A methionine on one of the target's helices lies beneath a leucine and a tyrosine of the starting binder, in a site where greasy side chains mix with charged ones. The target is a DUF5071 domain-containing protein from Leotiomycetes, possibly one domain of it, and the binder is an 87-residue helical minibinder. Every structure and outcome here is a computed prediction, and none comes from an experiment.

Target sequence: MMSSQDRTLSPSQRTLLPKSKMDTEAVEHITHLDACTLEPLIPDLLGWIQDANWPIARPIVELLRKHTSIVVEPVRKILRDEAGEKDDGEWKHNCLTSLVAEMDREYKMLLRKELVRMAKLPTKEEKEWETADTAKEILEELGPFFANNPGILRSM

Starting binder: SSPLEKLYDFVDKVAEENKDLNEEELADKVIEALENGSSPYIDKEDYPEYQQLVIDRAKSDGYTKELTPEEIIARLKNLIKIIIRSL

The binder's first helix lies against target Glu106, Met109 and Phe145. Its third helix and the following loop reach target Ala35, Cys36, His67 and Ser69, while its fourth helix meets target Glu73, Arg76, Leu110 and Arg112. Each candidate mutates the running best, initially the starting binder, and is compared with it.

## Candidate 1: Glu5Arg and Gly62Phe

Together, Glu5Arg and Gly62Phe are predicted to be severely damaging, and both are dropped. Binder Glu5, in the first helix, forms a salt bridge with target Arg105 and rests on Phe145, while loop residue Gly62 only grazes target Ala35. The mutant cannot be placed reliably on the target. Arginine could repel Arg105, and phenylalanine could crowd a loop that relies on glycine's flexibility, but the two effects cannot be separated.

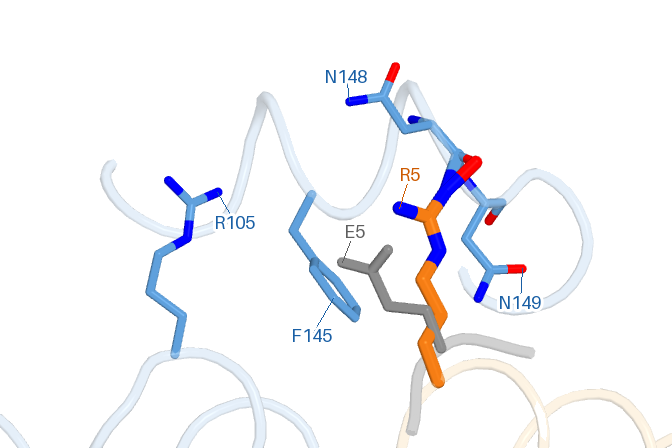
Glu5Arg near target Arg105, Phe145 and Asn149, with the old side chain gray, the new one orange and target residues blue. These views use one predicted model apiece and draw its polar contacts as dashes; some don't hold up in repeat predictions, and the text doesn't count them.

## Candidate 2: Glu5Val

Glu5Val ranks better and becomes the running best. Valine gives up the salt bridge to target Arg105, keeps the contact with Phe145 and adds one with Asn149. Nearby, binder Ser2 gains a hydrogen bond to target Glu106, binder Leu4 meets target Tyr107, and binder Tyr8 reaches target Leu110. The benefit may come from the first helix settling differently rather than from valine's own contacts.

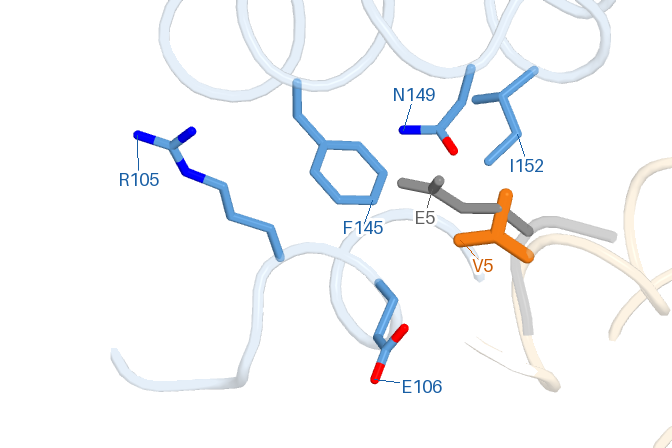
Glu5Val beside target Arg105, Phe145 and Asn149.

## Candidate 3: Ser1Val

Ser1Val is predicted to be tolerated, with no real gain, and is not kept. Serine at the binder's N-terminus only brushes target Asn149, and valine makes no lasting contact, so little changes at the interface.

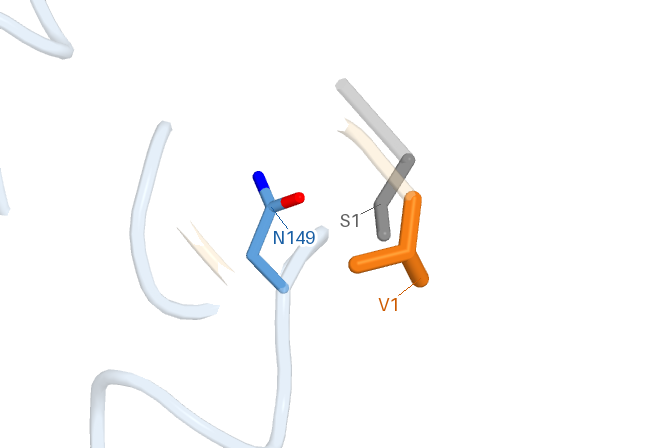
Ser1Val with target Asn149.

## Candidate 4: Gly62Asn and Ser86Asn

The pairing of Gly62Asn with Ser86Asn is strongly disfavored by the calculation and is discarded. Binder Gly62 lies at the edge of target Asp34 and Ala35. Binder Ser86, at the end of the fourth helix, sits against target Leu110 and hydrogen-bonds to Arg112 through its backbone. With both asparagines, no dependable binding arrangement emerges. Each enlarges a small residue close to the target, and either could be responsible.

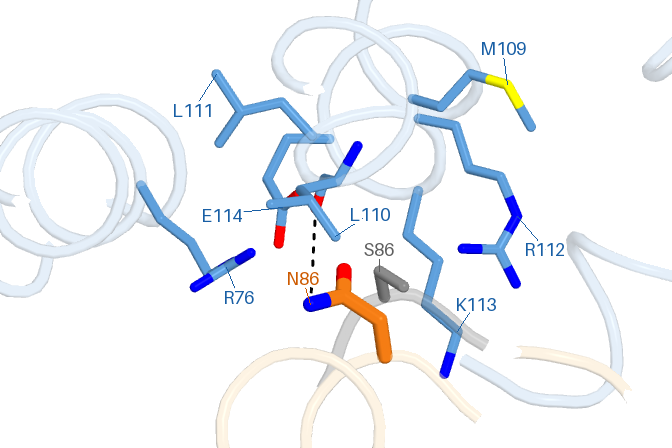
Ser86Asn among target Arg76, Leu110, Arg112 and Lys113.

## Candidate 5: Asp61Tyr

Asp61Tyr ranks far worse, so the aspartate stays. From the third helix, binder Asp61 hydrogen-bonds to target Ser69, lies against His67 and also bonds to that histidine through its backbone. The tyrosine variant has no convincing modelled complex. A short carboxylate is a good acceptor for a serine hydroxyl, and a bulky ring probably cannot fit the same polar niche.

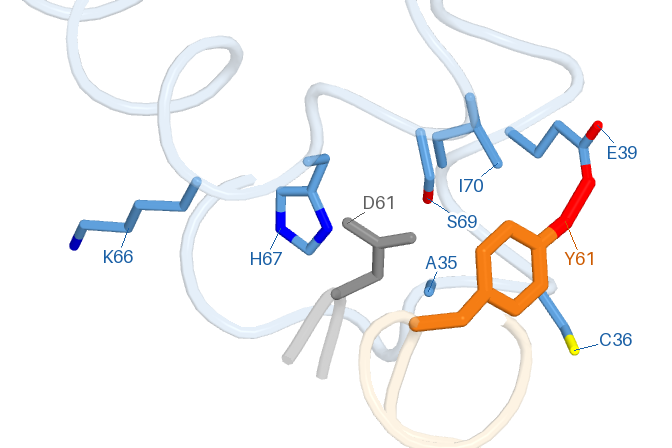
Asp61Tyr near target His67, Ser69 and Ile70.

## Candidate 6: Tyr8His

Tyr8His is predicted to be damaging and is set aside. Binder Tyr8, in the first helix, spans target Met109, Leu110 and Ile152. Histidine keeps Met109 and Ile152 but loses Leu110, and the backbone hydrogen bond from binder Leu87 to target Arg112 also disappears. The smaller, more polar ring seems to cover this hydrophobic patch less well.

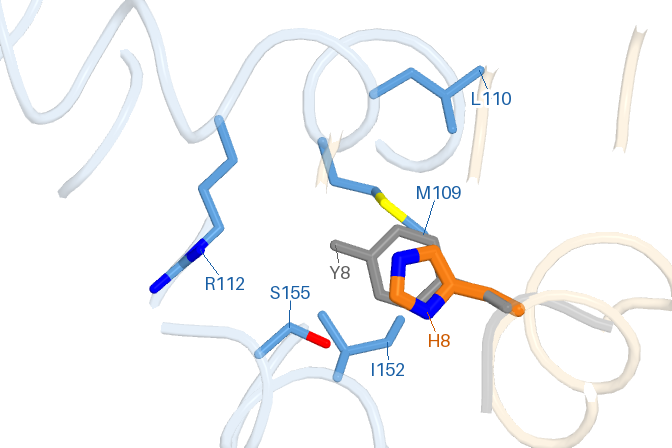
Tyr8His against target Met109, Leu110 and Ile152.

## Candidate 7: Ser86Lys

With Ser86Lys alone, the binder ranks far worse, and the running best is unchanged. Serine fits against target Leu110 with its backbone bonded to Arg112, whereas the lysine variant finds no trustworthy placement. Lysine may be too long here, and it brings positive charge toward target Arg76 and Arg112. A shortage of room would also fit the result with Ser86Asn, though that mutation was not tested alone.

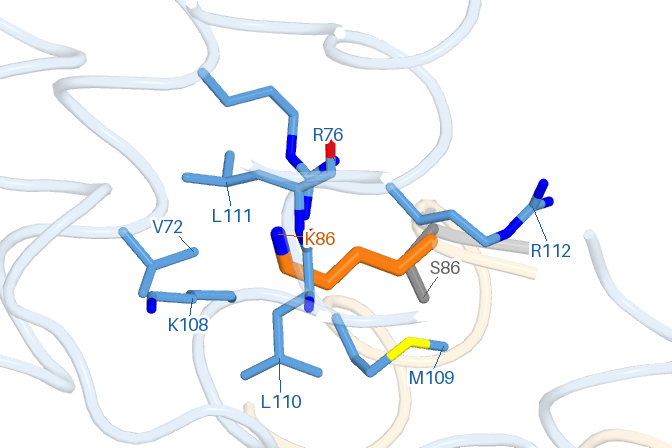
Ser86Lys laid onto the earlier design's pose, near target Arg76, Leu110 and Arg112.

## Candidate 8: Ser2Thr and Tyr63Phe

Ser2Thr and Tyr63Phe are jointly favored by the calculation, and both carry forward. Near the binder's N-terminus, threonine retains serine's hydrogen bond to target Glu106 and adds packing against it. In the loop after the third helix, phenylalanine loses tyrosine's hydrogen bonds to target Glu39 and the Ala35 backbone, but stays on Ala35 and Cys36 and now reaches Ile70. Binder Asp61 also gains a bond to the backbone of target Ser69. Better nonpolar contact is a plausible explanation at either position, and neither can take the credit alone.

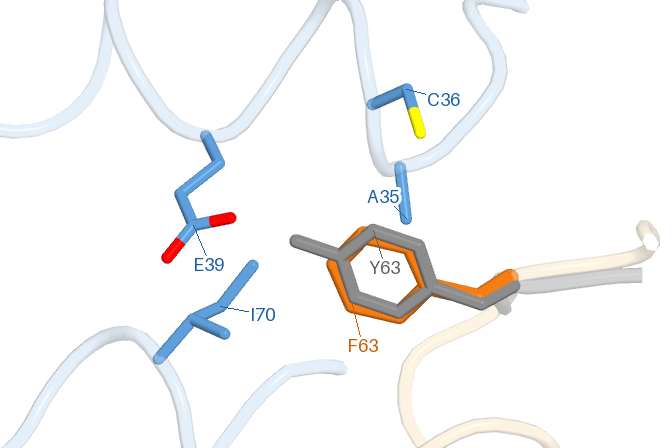
Tyr63Phe with target Ala35, Cys36, Glu39 and Ile70.

## Candidate 9: Asp9Asn

Asp9Asn leaves the ranking about where it was and is not adopted. Binder Asp9, in the first helix, only skims target Gly151 and Ile152, and asparagine has no persistent partner. The charge at this peripheral position appears to matter little.

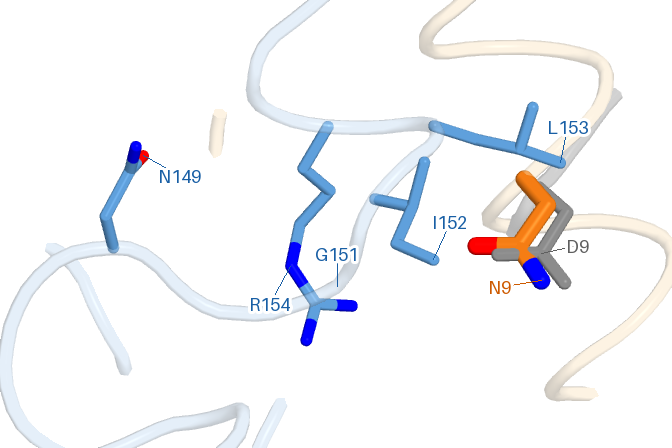
Asp9Asn near target Gly151, Ile152 and Arg154.

## Candidate 10: Arg57Ile

Arg57Ile is predicted to be advantageous and joins the running best. Arginine in the binder's third helix lies against target Tyr107, while isoleucine makes only glancing contact with Tyr107 and Ser69. Elsewhere, binder Arg85 gains a backbone hydrogen bond to target Arg76. The local contacts do not explain the gain, although removing a long, charged side chain may let the surrounding surfaces fit more easily.

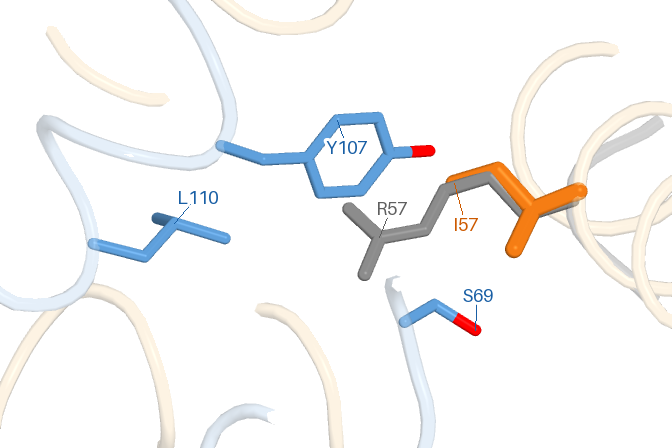
Arg57Ile beside target Ser69, Tyr107 and Leu110.

## Candidate 11: Leu4Ile

The calculation disfavors Leu4Ile, and leucine is retained. Binder Leu4, in the first helix, touches target Glu106 and Tyr107, but isoleucine reaches only Glu106. Binder Thr2 also loses its hydrogen bond and packing with target Glu106. The two isomers are similarly hydrophobic, which points to shape: branching next to the backbone may shorten the reach and unsettle the start of the helix.

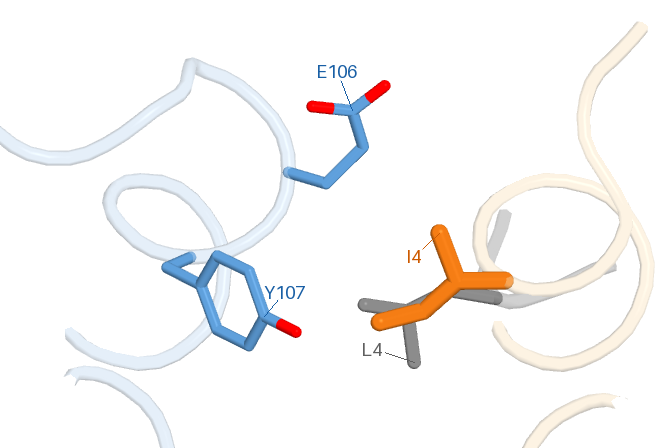
Leu4Ile against target Glu106 and Tyr107.

## Candidate 12: Ser1Met

Ser1Met ranks better and is carried forward. Neither serine nor methionine holds a contact with the target from this terminal position. At the other end of the binder, Ser86 gains a backbone-to-backbone hydrogen bond with target Lys113, while Arg85 loses its backbone bond to target Arg76. These distant shifts give no clear reason why methionine helps when valine does not.

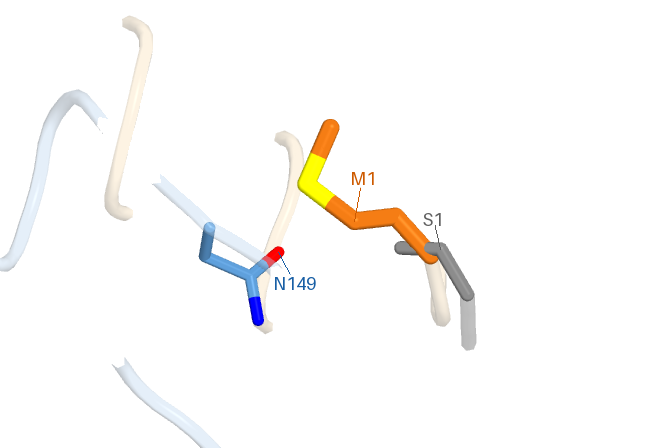
Ser1Met with target Asn149.

## Candidate 13: Ile82Ser

Ile82Ser is predicted to be tolerated, but does not displace the running best. Isoleucine in the binder's fourth helix rests on target Glu73 and Leu110. Serine trades that packing for hydrogen bonds to Glu73 and Arg76, and preserves the backbone bond to Arg76. Binder Asp61 gains a bond to the backbone of target Ile70, and binder Thr64 gains a backbone bond to target Asp34, while the link from binder Ser86 to target Lys113 is lost. Polar contacts seem able to replace nonpolar ones on this mixed surface.

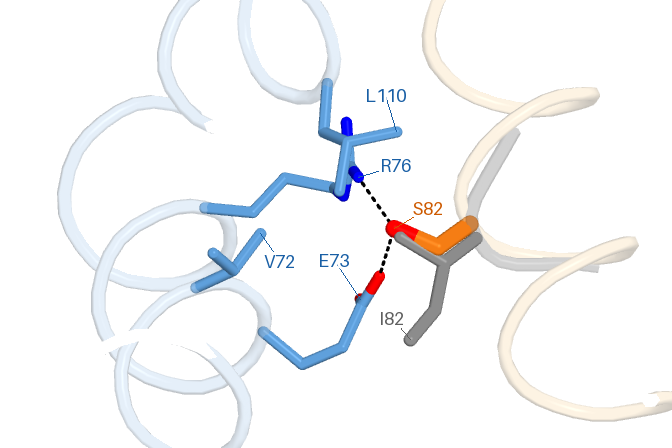
Ile82Ser among target Glu73, Arg76 and Leu110.

## Candidate 14: Val5Glu

Val5Glu, which restores the original residue, ranks about the same, and valine stays. Both side chains lie on target Met109 and Phe145, and the salt bridge to Arg105 does not return. Backbone hydrogen bonds from binder Gly62 to target Ala35 and from binder Leu87 to target Arg112 drop out without evident cost. Valine's earlier advantage therefore seems to depend on the rest of the binder.

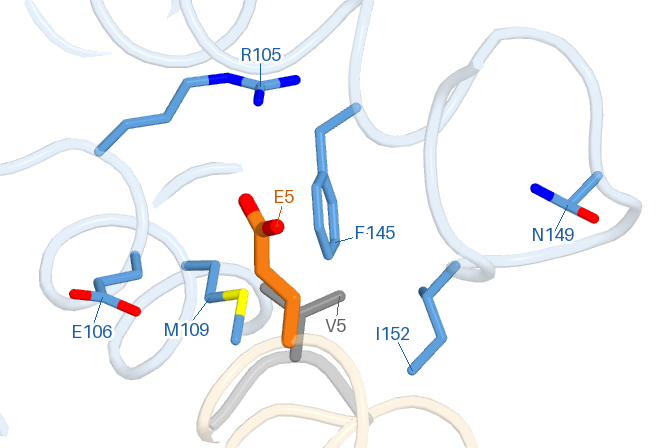
Val5Glu near target Arg105, Met109 and Phe145.

## Candidate 15: Ile57Leu and Ile82Phe

Combining Ile57Leu with Ile82Phe is predicted to be highly damaging, and neither is kept. Binder Ile57 only fringes target Ser69 and Tyr107, whereas binder Ile82 sits directly on target Glu73 and Leu110. The double mutant has no reliable position on the target. Since position 82 accepts the smaller serine, crowding by phenylalanine is a reasonable suspicion, but the leucine cannot be ruled out.

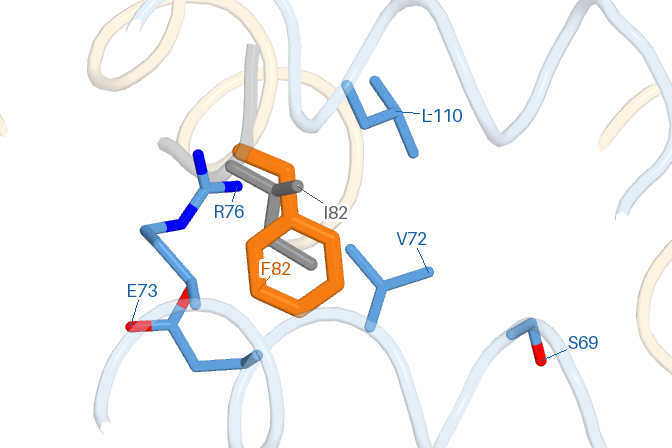
Ile82Phe near target Glu73, Arg76 and Leu110.

## Candidate 16: Val5Glu and Lys13Asn

Val5Glu with Lys13Asn is neither favored nor disfavored by the calculation, so the running best stands. Here glutamate leaves valine's contacts with target Met109 and Phe145 and merely brushes Arg105 and Glu106. Further along the first helix, binder Lys13 grazes target Arg154, and asparagine makes no sustained contact. Binder Tyr8 picks up target Phe146, while binder Ser86 loses its backbone bond to target Arg112. These changes may offset one another or simply matter little.

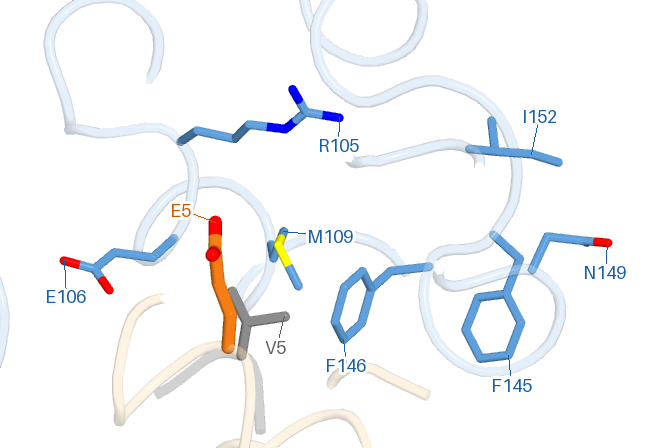
Val5Glu with target Arg105, Glu106, Met109 and Phe145.

## What the target wants

The best design overall is candidate 12, carrying Ser1Met, Ser2Thr, Glu5Val, Arg57Ile and Tyr63Phe. It ranks far better than the starting binder, and its interface is predicted with confidence.

Final binder: MTPLVKLYDFVDKVAEENKDLNEEELADKVIEALENGSSPYIDKEDYPEYQQLVIDIAKSDGFTKELTPEEIIARLKNLIKIIIRSL

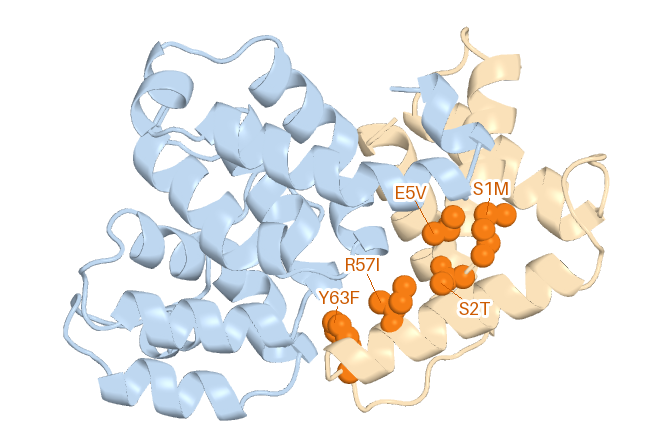
The whole final complex, with the target pale blue, the binder pale orange and side chains that differ from the start as orange spheres.

On the binder's first helix, the predictions favor leucine over isoleucine at position 4, reaching target Glu106 and Tyr107, and tyrosine over histidine at position 8, covering target Met109, Leu110 and Ile152. Binder Thr2 offers a hydroxyl to target Glu106, and binder Asp12 forms a salt bridge with target Arg154, though Asp12 was never varied. Position 5 accepts valine or glutamate in the improved binder, and position 9 accepts aspartate or asparagine. Methionine is favored at position 1 for no visible reason.

In the middle of the binder, they favor the short, acidic Asp61 against target His67 and Ser69, and isoleucine over arginine at position 57. Binder Phe63, favored together with Thr2, supplies a nonpolar ring for target Ala35, Cys36 and Ile70. Glycine is the cautious choice at position 62, although its replacements were only tested alongside other mutations.

On the fourth helix, the predictions support isoleucine or serine at position 82 and a small serine at position 86, beside target Leu110, with the untested binder Arg85 pairing with target Glu73. The clearest things to avoid are tyrosine at position 61 and lysine at position 86. Larger residues at positions 62 and 82 are also suspect, on weaker evidence.